The target is a DUF7674 domain-containing protein from Mucilaginibacter.

Target sequence: MSAWRKRAIECLPSLKKDFEDPQTSIYGVFMELLPVTVASHKSNNVAQLKKNYDFAEWCFRQKSENLWNAAGVSFYEHLGDKSETL

Starting antibody Fv, with heavy (HC) and light (LC) chains each numbered sequentially: VH: EVQLQQSGPVLVKPGASVKISCKASGYIFTDFDMHWVRQSNGKSLEWIGRISLRFDEISYKHNFKDKASLTVDKSSSTAYMELHSLTSEDSAVYYCARSPKLYWGQGTTLTVSS VL: QAVVTQESALTTSPGETVTLTCRSSTGAITVDDELNWVQEKPDHLFTGLIAGTDYRKPGVPARFSGSLIGDKAALTITGAQTEDEAIYFCALLSNGRAVFGGGTKLTVL

A model of the two together, with the target as the first chain:
């Protein structure tokens, strides 16, 4: 199992089967993660927020174009660009 | 708002060099990559190269390796592309484009005319 | 070296559904590829539409969708509008490099 799939499951264990599906892209992961992040802001769930932002930041720092672009386009852009969100 | 503002159109003779600028605003310049692309009259887009500010790396398409030199000035949030030994075949519109989210500059028309 | 291939031109009518395709000479395009769709309108106006084969960027009209059909990436416009008349490029990004397709000129009559 790829490193990003393993890390995604650690953020949202309830979606383990979805994230293990070889048809699921990293963009699909962030589309699931984004509403959880929004809900966690509303409920002040700091533990979940830390997991979600740590995962996004890890993807953004990878050399893989796919991981890096997904974090930027499908996560940070929805929460504002990186300068506005962080 | 993210903006990429390029320098104005350039007319030069064959053999000259030019330096095209791309000033970025509205984001953290050092967190993203800057690509350079050209479009010759009525033709497809040609990727020239990329400078990665995240990794301090530069990549060129092999046929542009000796034609283009990519640099940045971090203090002014400006990316530069210098083009060398110009011929009429280099006449095109040149774009900078940020990755991710592919924000594009407005283009710089380069005309190389004898 | 990879070659990315697109239809050179397509014609549709307002309200119709049209599909543009993009294929890579190096193999099938998959969910793990960073395949982007970009729209060029007059006066060299470039707008990114789709990232990662199927992710529609925020602010892009819902009539645009990206997908995989067999070995190819596809851009589908469901209910085309006259303002969709443009040139559409696909780009495959890998290892810090980009390869652009030849572009598809879409005419909406």
């Amino acid at each position: 199992m790829s490193a990003w799939r393993k890390r995604a499951i650690e953020c949202l264990p309830s979606l383990k089967k979805d994230f293990e599906d070889p048809q699921t892209s990293i963009y699909g992961v962030f589309m699931e993660l984004l509403p959880v992040t929004v809900a966690s802001h509303k409920s002040n769930n700091v533990a979940q927020l830390k997991k979600n932002y740590d995962f996004a930041e890890w993807c953004f720092r990878q050399k893989s174009e796919n991981l890096w672009n997904a974090a930027g386009v499908s996560f940070y852009e929805h929460l504002g660009d990186k300068s506005e969100t962080l | 708002e993210v903006q990429l503002q390029q320098s104005g159109p350039v007319l030069v003779k064959p053999g000259a060099s030019v330096k095209i600028s791309c000033k970025a605003s509205g984001y953290i310049f050092t967190d993203f990559d800057m690509h350079w692309v050209r479009q010759s009259n009525g033709k497809s887009l040609e990727w020239i190269g990329r400078i990665s500010l995240r990794f301090d790396e530069i990549s060129y398409k092999h046929n542009f390796k000796d034609k283009a030199s990519l640099t940045v000035d971090k203090s002014s949030s400006t990316a530069y592309m210098e083009l060398h030994s110009l011929t009429s075949e280099d006449s095109a519109v040149y774009y900078c484009a940020r990755s991710p989210k592919l924000y594009w500059g407005q283009g710089t028309t380069l005309t190389v005319s004898s | 070296q990879a070659v990315v291939t697109q239809e050179s031109a397509l014609t549709t009518s307002p309200g119709e559904t049209v599909t543009l395709t993009c294929r890579s000479s190096t193999g099938a395009i998959t969910v793990d590829d960073e395949l982007n769709w970009v729209q060029e309108k007059p006066d060299h106006l470039f707008t990114g539409l789709i990232a990662g084969t199927d992710y529609r960027k925020p602010g892009v009209p819902a009539r645009f969708s990206g997908s995989l059909i067999g070995d190819k990436a596809a851009l589908t416009i469901t209910g085309a509008q006259t303002e969709d008349e443009a040139i559409y490029f696909c780009a495959l990004l890998s290892n810090g490099r980009a390869v652009f397709g030849g572009g598809t000129k879409l005419t909406v009559l």

All structures and binding outcomes here are computed rather than measured.

The first trial is HC Phe32Ser + LC Val31Ile. The phenylalanine rests on target Phe60, and the valine on target Gln23 and Ser25. This form of the binder is predicted to grip far more tightly and becomes the reference, the design that later mutations build on. Ser32 makes no lasting contact and Ile31 keeps the valine's partners. Isoleucine may fit that loop better, but neither mutation can be credited alone.

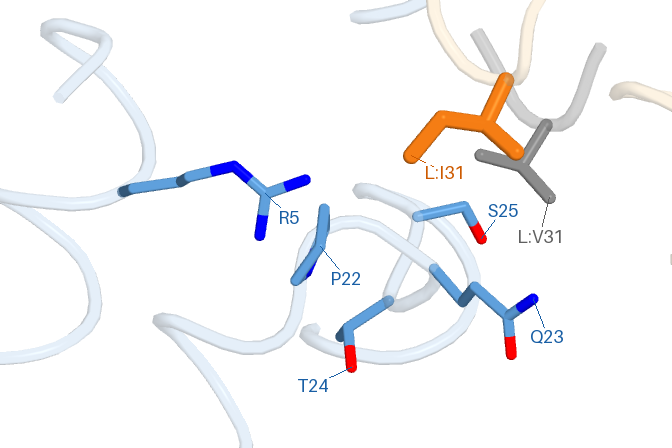
LC Val31Ile beside target Gln23 and Ser25, with the old side chain gray, the new one orange and target residues blue. Each close-up shows one of several predicted models, with close polar atoms joined by dashes; the text goes by what most predictions agree on, which may be fewer bonds.

Next comes HC Ser32Phe + LC Leu93Phe. The serine has no steady partner, while the leucine lies against target Glu65. The pair is expected to lower affinity sharply. No reliable bound structure emerges, so contacts cannot explain why.

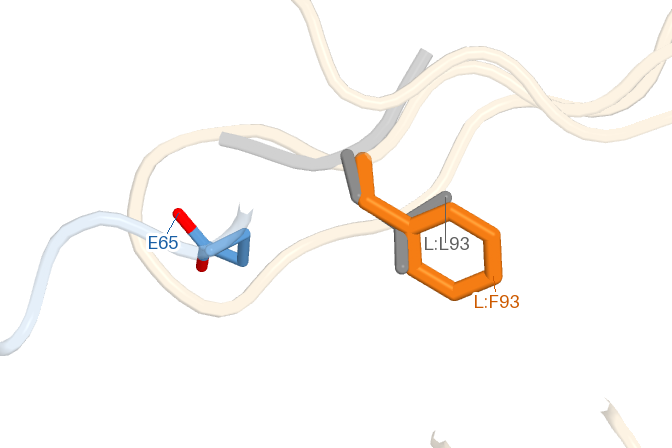
LC Leu93Phe beside target Glu65.

HC Arg54Met + HC Phe55Tyr + LC Ile31Thr alters two loops. Arg54 hydrogen-bonds to the backbone of target Phe60 and leans on Trp68, Phe55 meets target Lys63, and Ile31 meets target Gln23 and Ser25. Predicted affinity is far down, and the binder's placement is uncertain. Losing the arginine's hydrogen bond may contribute.

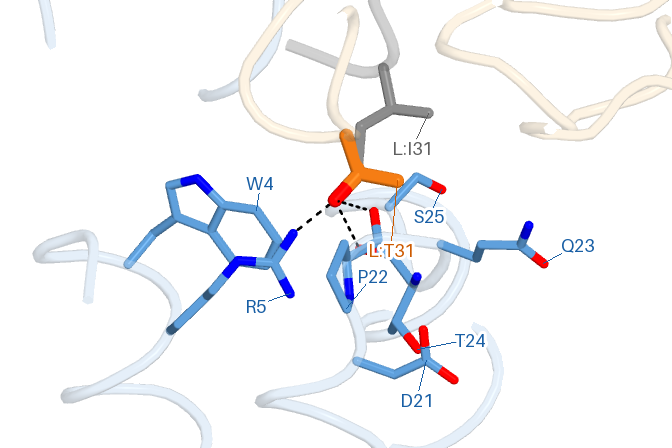
LC Ile31Thr near target Gln23, Thr24 and Ser25.

LC Leu93Phe + LC Ser94Ala changes the leucine against target Glu65 and a serine that grazes it. Relative to the reference, predicted binding deteriorates badly. Both contacts persist, HC Phe55 reaches target Arg61, and LC Glu34 gains a hydrogen bond to target Asn69. None of this explains the drop.

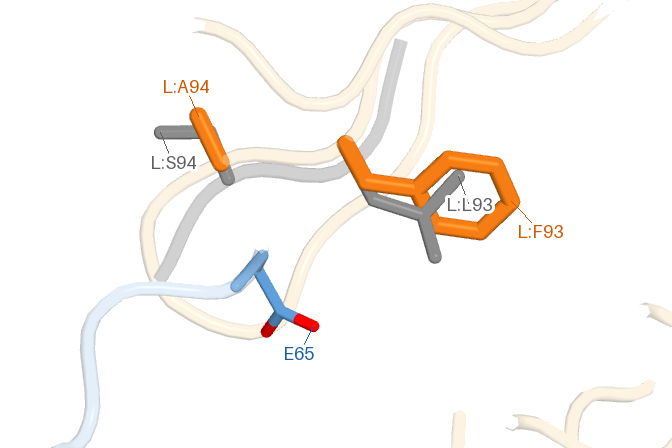
LC Leu93Phe + LC Ser94Ala beside target Glu65.

In HC Pro100Gly + LC Leu93Phe, the same leucine changes along with a proline nestled against target Trp68, Asn69, Gly72 and Val73. This form is predicted to hold on far less tightly, with no dependable pose. Glycine may loosen the loop in this setting.

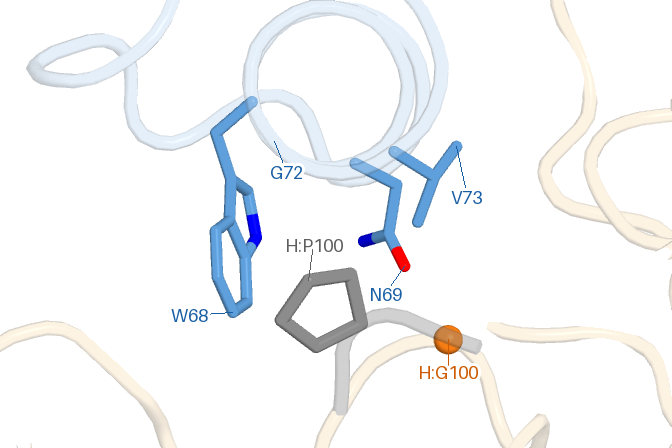
HC Pro100Gly overlaid on the reference pose, near target Trp68, Asn69 and Val73.

HC Ser32Phe + HC Pro100Gly + LC Leu93Phe replaces the unengaged serine, the proline on the target's Trp68 helix and the leucine at target Glu65. The trio is expected to raise affinity and becomes the reference. Phe32 now lies on target Gly72, Val73 and Glu77, Gly100's backbone hydrogen-bonds to target Glu65, and Phe93 keeps the leucine's contact. LC Asp32 and Asp54 gain hydrogen bonds to target Trp4 and Ser25 respectively, though LC Gly96 loses its bond to Glu65.

Each HC mutation fared poorly when paired only with Leu93Phe, so they appear to cooperate. Removing the proline may free a patch of helix for the aromatic ring.

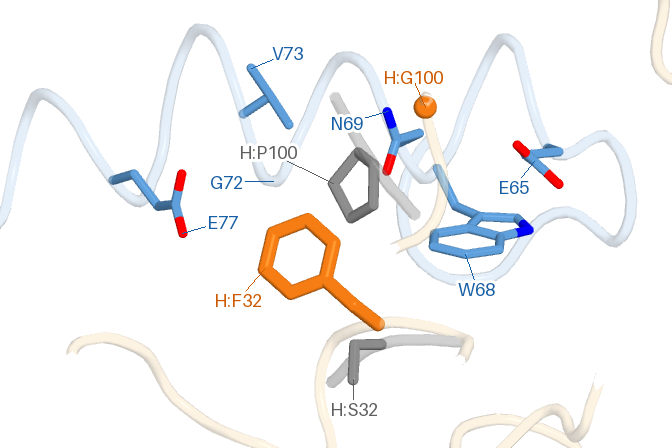
HC Pro100Gly + HC Ser32Phe near target Glu65, Gly72 and Val73, with the old binder overlaid on the new pose.

The next trial is HC Ser99Phe + LC Asp33Thr. The serine touches target Trp68 and hydrogen-bonds to Asn69, while the aspartate brushes target Asn66. Computed affinity is steeply down. Thr33 gains a backbone hydrogen bond to Asn66, but Phe99 finds no stable partner and HC Phe32 leaves its helix patch. A large ring probably fits poorly in the serine's place.

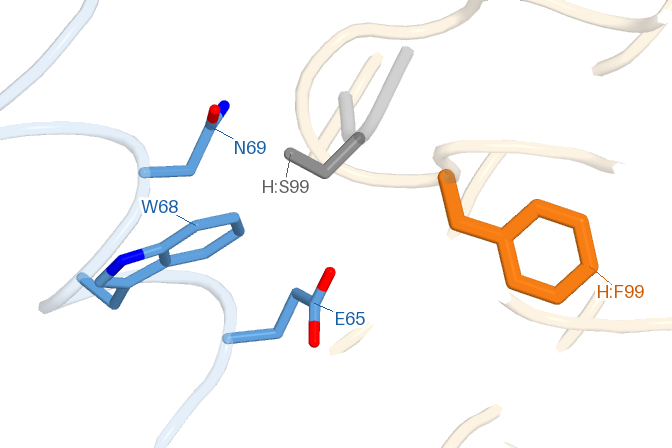
HC Ser99Phe near target Glu65, Trp68 and Asn69.

HC Phe32Ile + LC Ala51Leu swaps the ring on target Gly72, Val73 and Glu77, and a framework alanine against target Tyr27. Compared with the reference, modelled binding weakens. Ile32 meets target Trp68 instead, and Leu51 adds target Val73. Despite new polar contacts elsewhere, HC Asp31's contact and HC Arg54's hydrogen bond with target Phe60 disappear, suggesting an unfavorable shift.

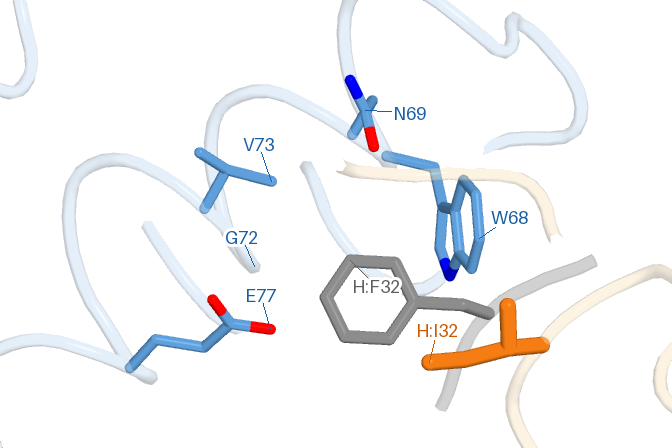
HC Phe32Ile near target Trp68, Gly72 and Val73.

HC Phe32Trp + HC Asp33Ser + HC Gly100Asn changes that same ring, an aspartate against target Trp68, and the glycine bonded to target Glu65. This form is predicted to grip far more weakly. Its pose is unresolved, but larger residues at 32 and 100 could crowd the helix.

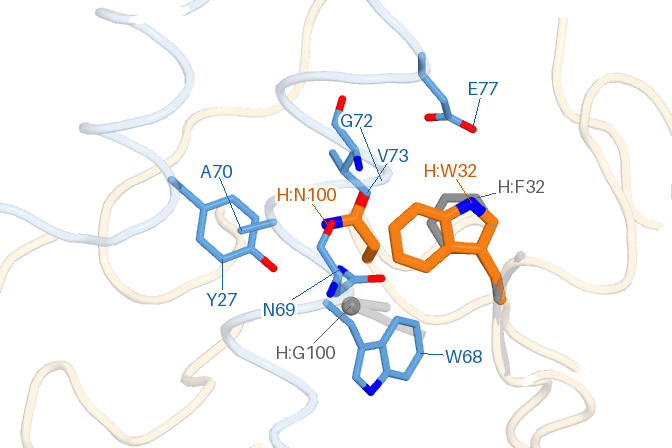
HC Phe32Trp + HC Gly100Asn overlaid on the reference pose, near target Asn69, Gly72 and Val73.

HC Ser99Thr + LC Ile31Thr + LC Glu34Asn follows. Ser99 bonds to target Asn69, Ile31 rests on the target's Gln23 loop, and Glu34 hydrogen-bonds to target Tyr27 and Asn66. Together they are expected to cut affinity greatly. Thr31 gains hydrogen bonds to target Arg5, Pro22 and Asn66, but Thr99 and Asn34 touch the target without forming any. The new bonds apparently cannot replace the old.

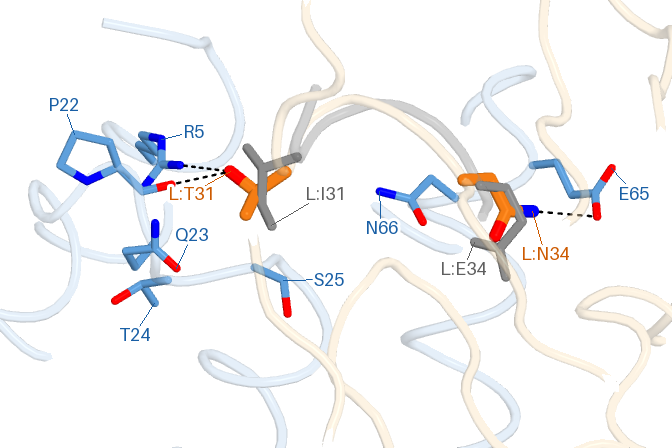
LC Ile31Thr + LC Glu34Asn near target Arg5, Pro22 and Asn66.

HC Asp31Val + LC Ile31Val replaces an aspartate on target Phe60 and the isoleucine on target Gln23 and Ser25. Predicted affinity goes down. Both valines keep those partners, and the LC one adds target Thr24, so the contacts offer no clear cause.

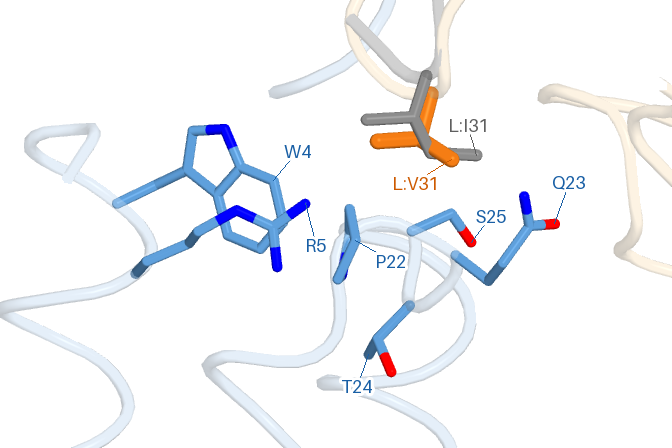
LC Ile31Val near target Gln23, Thr24 and Ser25.

In LC Asp33Leu + LC Asp54Leu, the first aspartate skims target Asn66 and the second hydrogen-bonds to target Ser25. Against the reference, computed binding deteriorates sharply. The leucines only graze those partners, and LC Asp32 loses its bond to target Trp4. These polar sites probably offer greasy side chains little in return.

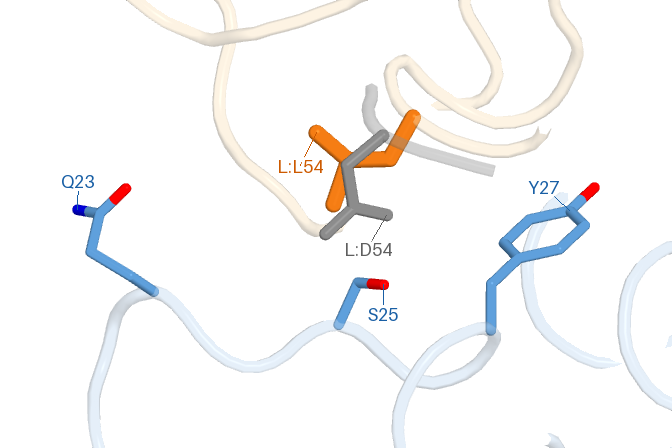
LC Asp54Leu near target Gln23, Ser25 and Tyr27.

Next is HC Gly100Lys + LC Gly52Ser + LC Pro58Asp. Gly100 bonds to target Glu65, Gly52 lightly contacts target Ser25, Tyr27 and Asn66, and Pro58 brushes target His78. This version is predicted to grip far less tightly and has no trustworthy pose. Either glycine site may lack room for a side chain.

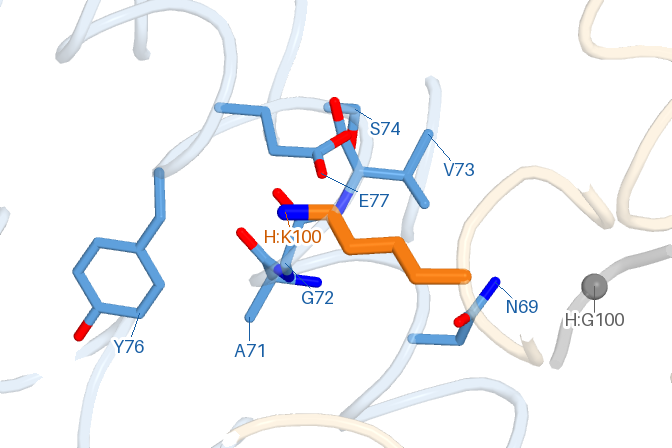
HC Gly100Lys overlaid on the reference pose, near target Asn69, Val73 and Glu77.

HC Arg54Tyr + LC Phe93Lys replaces the arginine spanning target Phe60 and Trp68, and the ring against target Glu65. The pair is expected to lower affinity substantially. Lys93 forms a salt bridge with Glu65, while Tyr54 still touches Phe60 but gives up the backbone hydrogen bond and the Trp68 contact. Those losses may outweigh the charge pairing.

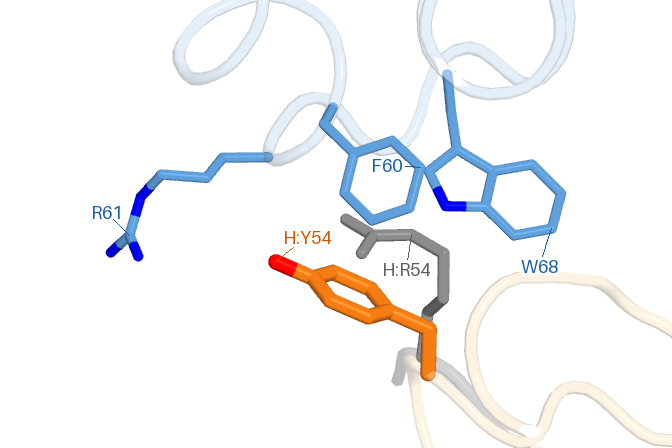
HC Arg54Tyr near target Phe60, Arg61 and Trp68.

LC Phe93Val + LC Asn95Asp changes the ring at target Glu65 and an asparagine with no regular partner. Predicted affinity is up, and this becomes the reference. Val93 only grazes Glu65, and Asp95 remains unengaged. A smaller residue at 93 might ease crowding, but the contacts do not show which mutation helps.

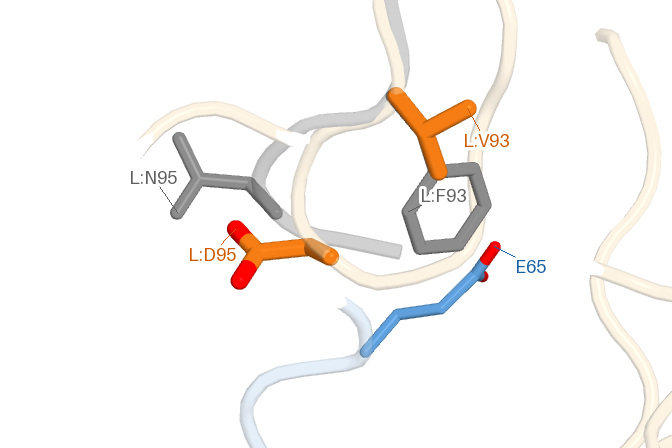
LC Phe93Val + LC Asn95Asp with target Glu65.

HC Gly100Leu + HC Leu102Phe enlarges the glycine bonded to target Glu65 and a leucine just reaching target Val73. Relative to the reference, predicted binding falls steeply. Phe102 settles on Val73, but Leu100 has no lasting contact, and HC Ser99 loses target Trp68 and Asn69. The added bulk likely displaces the loop.

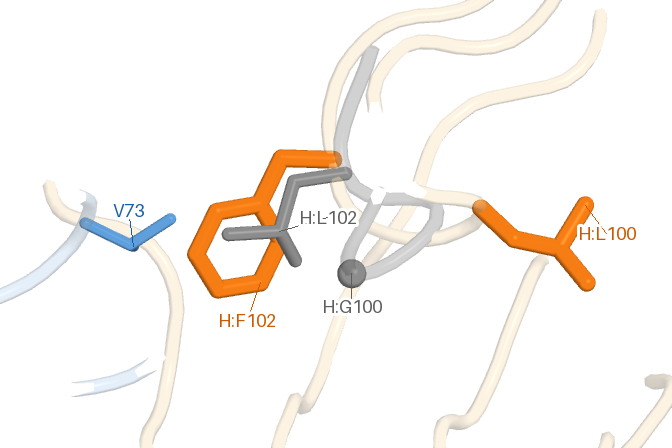
HC Gly100Leu + HC Leu102Phe near target Val73, with the old binder overlaid on the new pose.

In HC Asp33Asn + LC Tyr55Phe, the aspartate lies on target Trp68, close to negatively charged Glu65. The tyrosine touches target Tyr27, Met31, Val73 and Ser74 and hydrogen-bonds to His78. This form is predicted to grip much less tightly. Asn33 keeps Trp68 without the charge repulsion, but Phe55 loses Ser74 and His78. The missing hydroxyl is a plausible cause, though it is not tested alone.

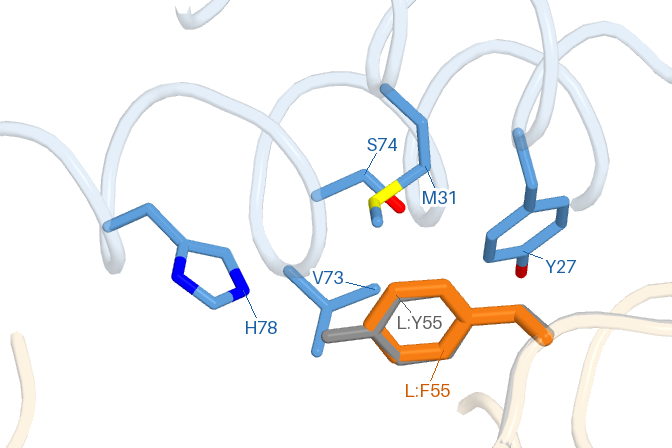
LC Tyr55Phe near target Tyr27, Ser74 and His78.

HC Asp33Thr + LC Ala51Ser + LC Gly52Lys changes the aspartate on target Trp68 and two small residues beside target Tyr27. The set is expected to reduce affinity severely. No convincing complex emerges, so crowding by the lysine is only a guess.

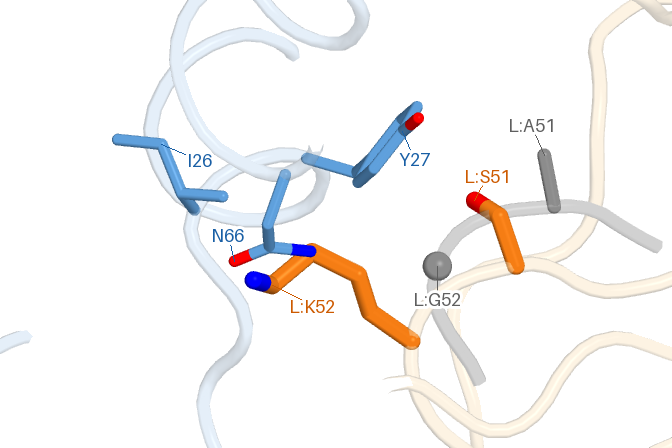
LC Gly52Lys + LC Ala51Ser overlaid on the reference pose, near target Ile26, Tyr27 and Asn66.

The best design carries HC Pro100Gly + LC Val31Ile + LC Leu93Val + LC Asn95Asp, with HC Phe32 restored, and is predicted to bind far better than the start.

Final sequence: VH: EVQLQQSGPVLVKPGASVKISCKASGYIFTDFDMHWVRQSNGKSLEWIGRISLRFDEISYKHNFKDKASLTVDKSSSTAYMELHSLTSEDSAVYYCARSGKLYWGQGTTLTVSS VL: QAVVTQESALTTSPGETVTLTCRSSTGAITIDDELNWVQEKPDHLFTGLIAGTDYRKPGVPARFSGSLIGDKAALTITGAQTEDEAIYFCALVSDGRAVFGGGTKLTVL

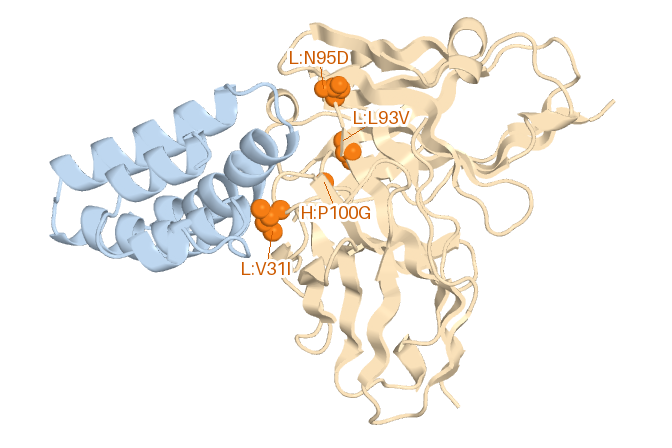
The final complex, with the target pale blue, the binder pale orange and side chains that differ from the start as orange spheres.

Along the target's Glu65 to Glu77 stretch, the predictions favor phenylalanine at HC 32 paired with glycine at HC 100, and a small hydrogen-bonding serine at HC 99. They favor keeping HC Arg54 for the backbone of target Phe60, LC Glu34 for target Tyr27 and Asn66, LC Asp54 for target Ser25, and LC Tyr55, whose ring covers a largely hydrophobic patch while its hydroxyl reaches target His78. The best model also has salt bridges from HC Glu57 to target Lys63 and HC Arg98 to target Glu77, isoleucine at LC 31 on the target's Gln23 loop, and a compact valine at LC 93 alongside LC Asp95.

The predictions disfavor combinations that add bulk at HC 99, HC 100 or LC 52, or that strip out established hydrogen bonds, even for new contacts. Because these mutations come in groups, each preference may depend on its neighbors.